# Fitting a minibinder to a gamma-glutamylcyclotransferase family protein

A tyrosine near the end of a helix marks this site on a gamma-glutamylcyclotransferase family protein from Phaeodactylibacter. Around it lie hydrophobic side chains, other aromatic rings and scattered charges. All structures and binding effects described here came from computational prediction, not laboratory measurement.

Target: MKLSEMRPLFVYGTLLFPEILRLLLGRLPGSSEAVLHGYHRFSIHDGADIRPYPAVFPRAASEVRGLLLYGLSPKEHTVLDAYEGEDYVKTAVSVLQDDQRVEASVYIWRADKRGQLRGVWDPEQFMRQHLGAYLKHMK

Starting binder: MSIEEIFEELAHKFSQTIRSILEQHKGSGDSGDPSSITSEFFEDADRTFDQLVSEFSERLANSKSEDKEEVIEDFRRMFRAALLAIFKRMR

Backbone model:
Amino acid sequence: MKLSEMRPLFVYGTLLFPEILRLLLGRLPGSSEAVLHGYHRFSIHDGADIRPYPAVFPRAASEVRGLLLYGLSPKEHTVLDAYEGEDYVKTAVSVLQDDQRVEASVYIWRADKRGQLRGVWDPEQFMRQHLGAYLKHMK
Amino acid sequence: MSIEEIFEELAHKFSQTIRSILEQHKGSGDSGDPSSITSEFFEDADRTFDQLVSEFSERLANSKSEDKEEVIEDFRRMFRAALLAIFKRMR
């Protein structure tokens, strides 16, 4: 069992949406709201294209609101690792949940691709513009 | 051969086959892009998924394991995760 699998997973992007979690995991894990300080949630620019999904990377005086997911099995971590892919590095961080520090894992964008990160990713825009397409092809 | 070794072999075949289907659709996507190719890609991927699940289930029927239903479900989840990752990157 890897150390990253012993901690809850902090999610901030497409994994915020119950529909995507149910599709990937076959269930909805227990969750609570949390805040990751010292990071910013960026849009990803790949040439002329802007990806519909986000990434986080360190940035002073910034924060990201998201969810802690609890009780993920090692196999469920493997599924989520495959979903996120090689552009993210699963990293140990400290998040704030109800004024308590909780050690968590988070998918952080690769440092060597930092130049692709710009702007602010908006989960409501993803929900309106992209979530339906994600779900339509994945029954 | 253990169930884990069977799972790894089929996961490897899946990865190879999905990469090949993806490259085929990129090459024939007519310059174009992206939305019409997406439907054809997912139809081919669904056919591949059905074949691999059938092959995997058949090999499990010939093995002695108490956990075979769980291993089949893990394979289905990995397949869905890989398809979502590909869809995510096509946009």

The 91-residue binder laid its third helix across that tyrosine, the target's Tyr83. Each variant was made from, and compared with, the working design, meaning the best one so far.

## The leucine patch and the target's Lys75

Under R77I, predicted affinity for the target went down. The binder's Arg77 had rested against the target's Leu25 and hydrogen-bonded to its backbone. Isoleucine cannot form that side-chain bond and may have been too short for the patch, but no reliable complex emerged to confirm this.

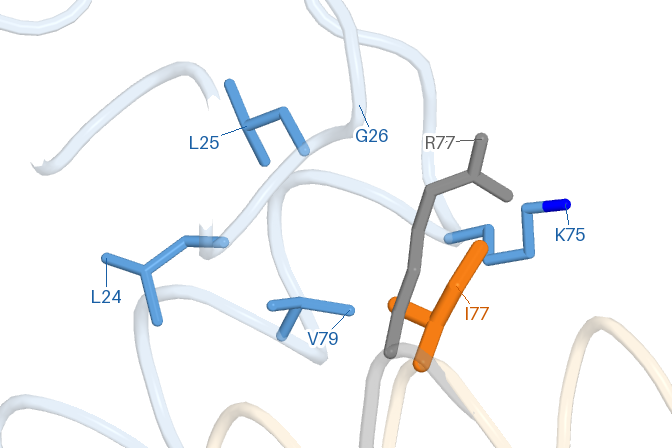
R77I near the target's Leu24, Leu25 and Gly26, with the old side chain gray, the new one orange and target residues blue. Each close-up shows one of several predicted models, with close polar atoms joined by dashes; the text counts only contacts that most of the models share.

The E70Q and D74T variant was predicted to bind less avidly than the working design. Both original binder residues had formed salt bridges with the target's Lys75. Removing their charges plausibly cost that attraction, although the variant's placement was uncertain and the two effects could not be separated.

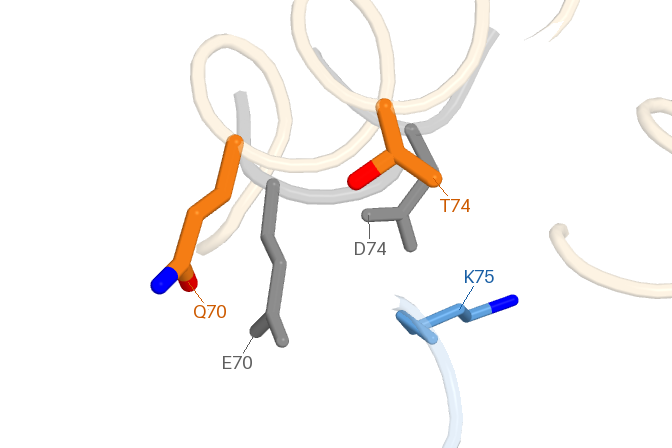
E70Q and D74T beside the target's Lys75.

## The first helix and the central face

Binding after R19K was predicted to be about the same, and the change was not kept. The binder's Arg19, in its first helix, had no consistent target contact, and lysine preserved its charge. The model could not place this variant dependably, so the tie remained tentative.

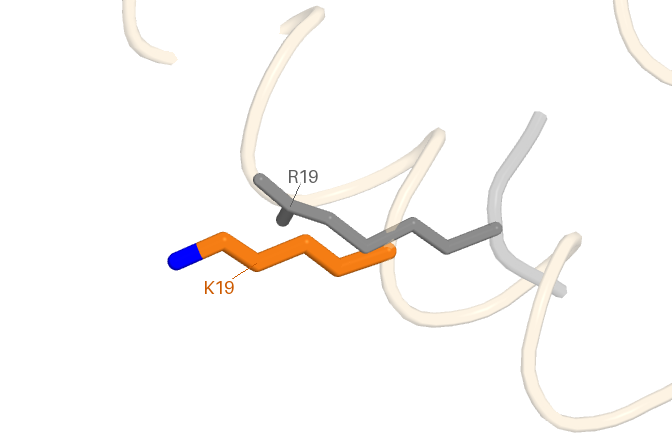
R19K, with no target residue near enough to be drawn.

Incorporating M78R and K88R was expected to reduce affinity. The binder's Met78 had lain against the target's Thr78 and Ala82, while its Lys88 reached the target's Tyr53, Tyr83, Tyr134 and Glu84. A charge on the largely nonpolar surface facing binder position 78 might be costly, though no trustworthy arrangement was found.

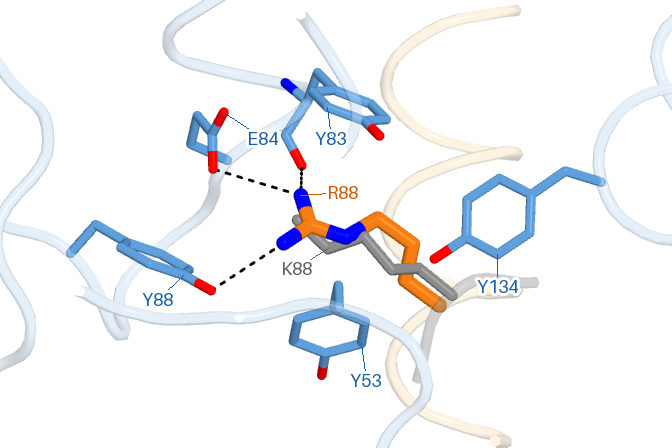
K88R among the target's Tyr53, Tyr83, Glu84 and Tyr134.

Under A85N and K88R, predicted affinity rose, and this became the working design. Asn85 kept alanine's contact with the target's Tyr83 and added a hydrogen bond to its backbone. Arg88 retained lysine's partners and also bonded to the backbone of the target's Glu84, while the binder's Arg89 gained a salt bridge to the target's Asp87. Neither change could be credited alone, but the result cast suspicion on M78R in the previous pair.

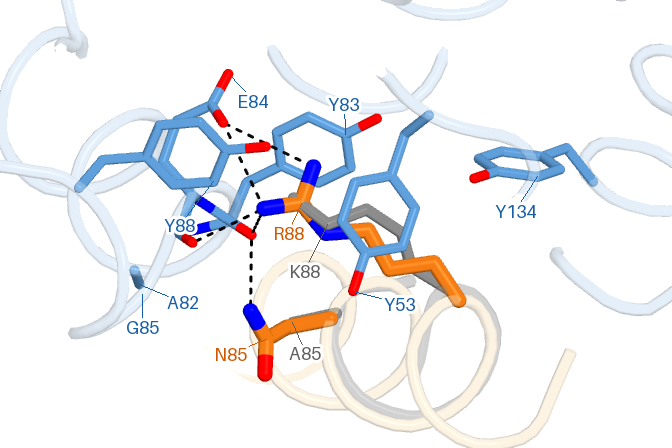
A85N and K88R around the target's Tyr83 and Glu84.

## The flanks of the third helix

The R77Y variant was expected to bind about as well as the working design, and was set aside. Tyrosine gave up arginine's hydrogen bond but spread across the target's Leu24, Leu25 and Gly26. Broader packing may have offset the lost bond.

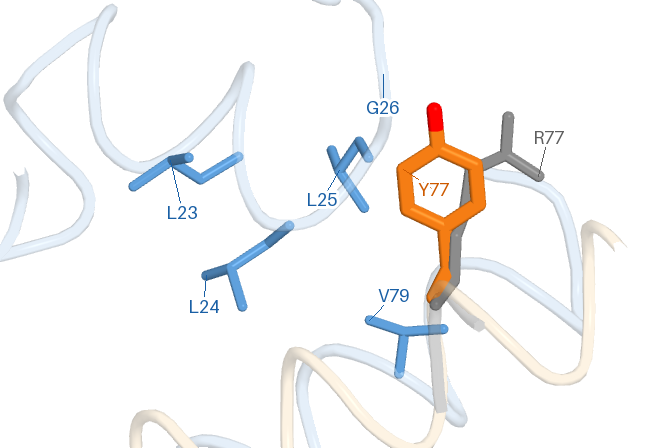
R77Y over the target's Leu24, Leu25 and Gly26.

Modelled binding after F87Y and R89T was essentially unchanged, so neither was retained. The ring at binder position 87 stayed against the target's Ala133 and Tyr134 but left His137. Thr89 only grazed the target's Tyr53, giving up both the salt bridge to its Asp87 and an unfavorable approach to its Arg51. Those effects may have cancelled.

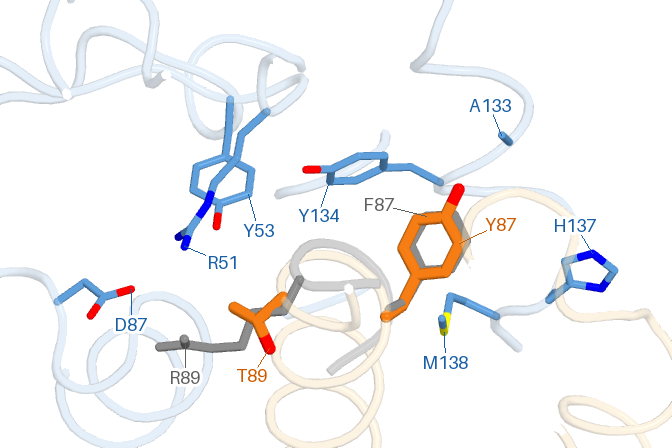
F87Y and R89T with the target's Arg51, Asp87, Tyr134 and His137.

Incorporating M78L and F87R was predicted to boost affinity, and both were carried forward. Leu78 covered the target's Thr78 and Val79, as methionine had in the working design, while Arg87 traded phenylalanine's packing for a glancing contact with the target's His137 and Met138. Elsewhere, the binder's Phe42 left those two residues, its Phe7 met the target's Lys75 and Thr78, and its Arg19 paired with the target's Glu86. The gain may have come from this resettling of the whole binder.

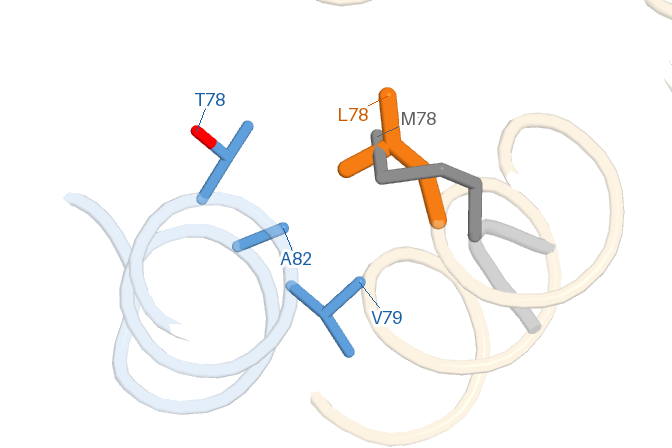
M78L facing the target's Thr78, Val79 and Ala82.

## The tyrosine cluster and its surroundings

Under R88Y and R89E, predicted affinity fell sharply, and no convincing complex formed. The binder's Arg88 had nestled among the target's tyrosines and paired with its Glu84, whereas Arg89 had hardly made contact. Losing the Arg88 network seemed the likelier cause, although Glu89 might also have repelled the target's Asp87.

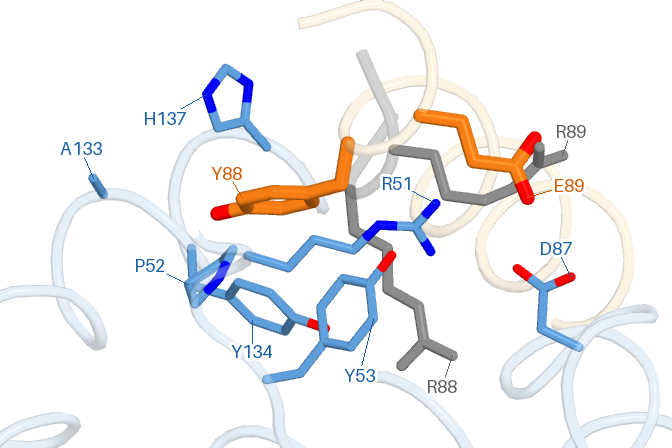
R88Y and R89E near the target's Arg51, Tyr53, Asp87 and Tyr134.

The R77Y variant, made this time with Leu78 and Arg87 in place, was predicted to bind more avidly and became the working design. Tyrosine again replaced arginine's hydrogen bond with packing across the target's Leu24, Leu25 and Gly26. Farther along, the backbone of the binder's Arg87 gained a hydrogen bond to the target's His137. The same local contacts had earlier produced a tie, so their value apparently depended on the rest of the binder.

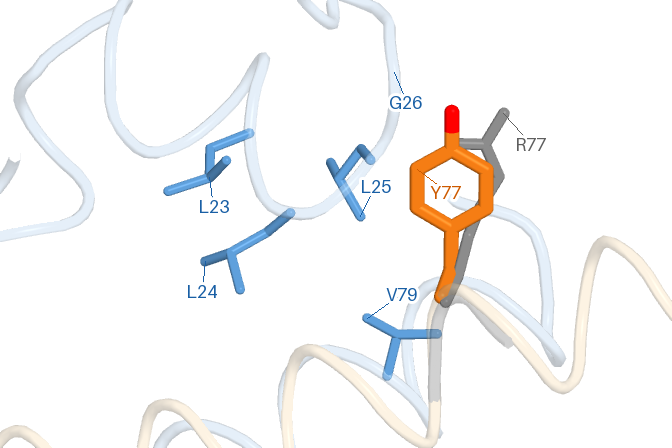
R77Y against the target's stretch from Leu23 to Gly26.

## The His137 edge and the outlying charges

Binding after R87M was predicted to be much weaker. Methionine leaned on the target's His137 without the backbone hydrogen bond, and the binder's Arg80 lost its bond to the backbone of the target's Leu23. New packing elsewhere did not compensate, perhaps because the helix sat less favorably.

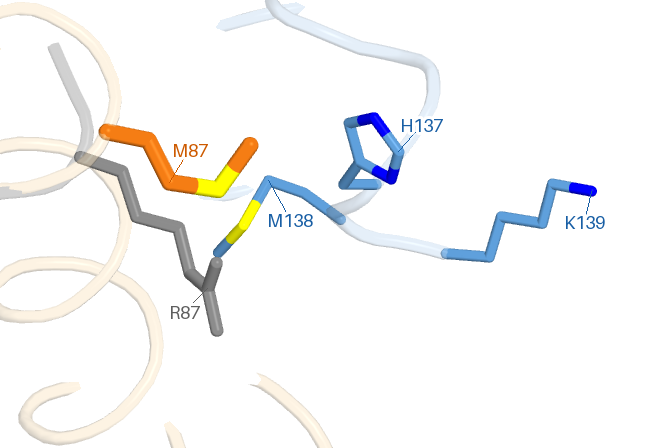
R87M beside the target's His137 and Met138.

Incorporating E4D was expected to leave affinity about level, and it was not adopted. The binder's Glu4 had only brushed the target's Lys75, whereas Asp4 formed a salt bridge with it. That lysine already had acidic partners, so another may have added little.

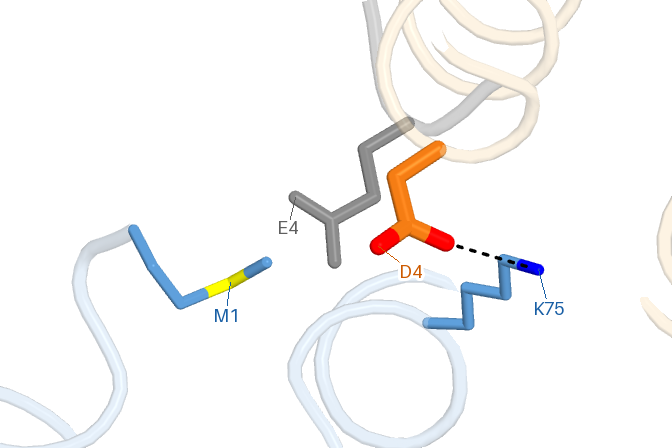
E4D near the target's Met1 and Lys75.

Under R19H and R88Q, modelled affinity declined. His19 reduced a salt bridge with the target's Glu86 to a hydrogen bond. Gln88 still touched the target's Tyr53 and Tyr134 but lost arginine's links to Tyr83 and Glu84. Each change removed a charge pairing, and either could have been responsible.

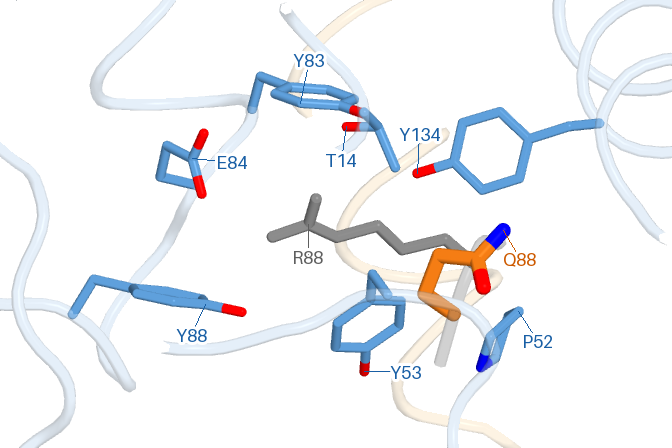
R88Q among the target's Tyr53, Tyr83, Glu84 and Tyr134.

The R87L variant was computed to bind far less avidly than the working design. Leucine lost the backbone hydrogen bond and scarcely reached the target's His137 and Met138. Together with R87M, this suggested that an aliphatic side chain suited this edge poorly, though the sparse contacts did not explain so large a drop.

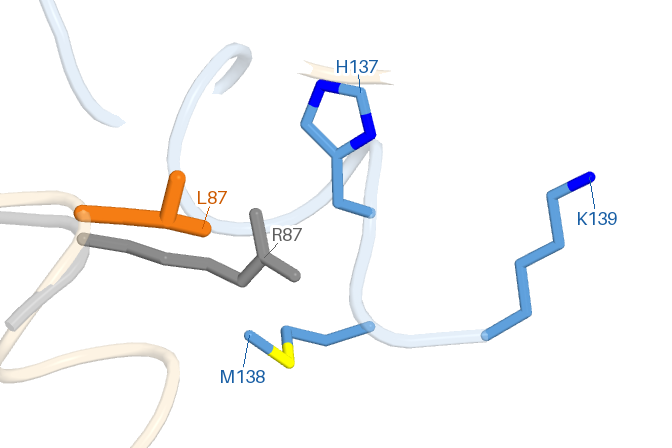
R87L near the target's His137 and Met138.

## Between the target's Tyr83 and Lys75

Binding after L84S was predicted to be stronger, and the change was kept. The binder's Leu84 had touched the target's Leu23 and Met138, whereas Ser84 sat against Tyr83 and Met138. The binder's Arg88 left the target's Tyr83 and gained a hydrogen bond to Tyr134, so the smaller residue may have let the helix settle better. Arg87 lost its backbone bond to the target's His137, suggesting that this bond was dispensable.

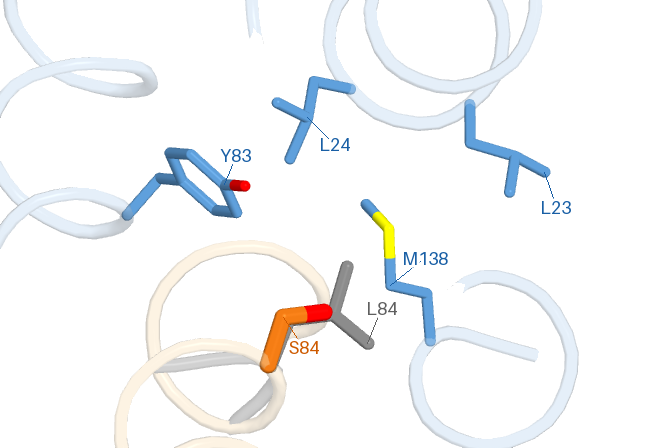
L84S among the target's Leu23, Tyr83 and Met138.

Incorporating E4D and S65E was expected to reduce affinity greatly. Asp4 again paired with the target's Lys75, but the binder's Glu70 lost its own bridge to that lysine. Binder position 65 made no lasting contact as serine or glutamate. The earlier tie for E4D pointed toward S65E, but the working design had since changed, and the contacts left the large loss unexplained.

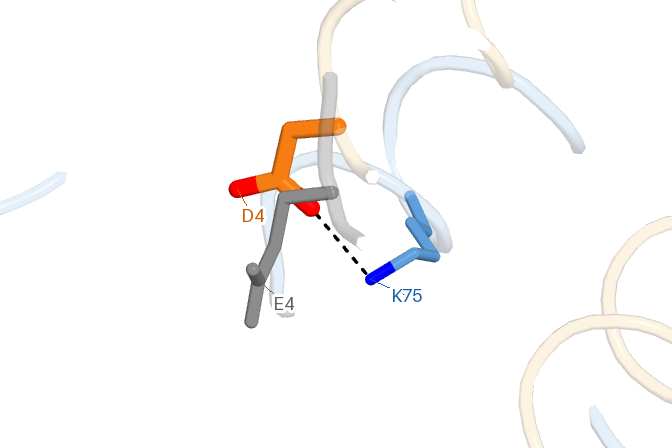
E4D next to the target's Lys75.

## The assembled interface

The L84S variant was the best overall, carrying R77Y, M78L, L84S, A85N, F87R and K88R. It was predicted to bind far better than the starting binder, with a confidently modelled interface.

Final binder: MSIEEIFEELAHKFSQTIRSILEQHKGSGDSGDPSSITSEFFEDADRTFDQLVSEFSERLANSKSEDKEEVIEDFRYLFRAALSNIRRRMR

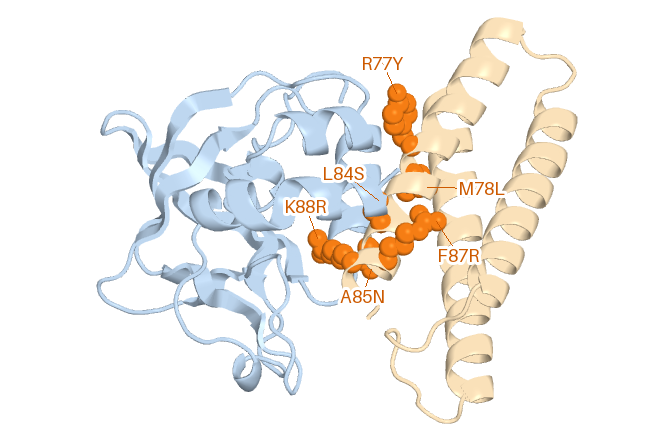
The final complex, with the target pale blue, the binder pale orange and side chains differing from the start as orange spheres.

The predictions favored a helix anchored around the target's Tyr83, with small residues at binder positions 81 and 84 and an asparagine at 85 bonding to the target's backbone. At binder position 88 they favored a long, positive side chain reaching the target's tyrosines and Glu84. They also supported tyrosine at 77 over the leucine patch, a nonpolar residue at 78, and acids at 70 and 74 facing the target's Lys75.

They argued against isoleucine at binder position 77 and against replacing Arg87 with methionine or leucine, despite its few contacts. Less certainly, because these changes came in pairs, they disfavored arginine at 78, glutamate at 65, and neutralizing position 88 or the acids at 70 and 74. An extra salt bridge from binder position 4 brought no predicted benefit.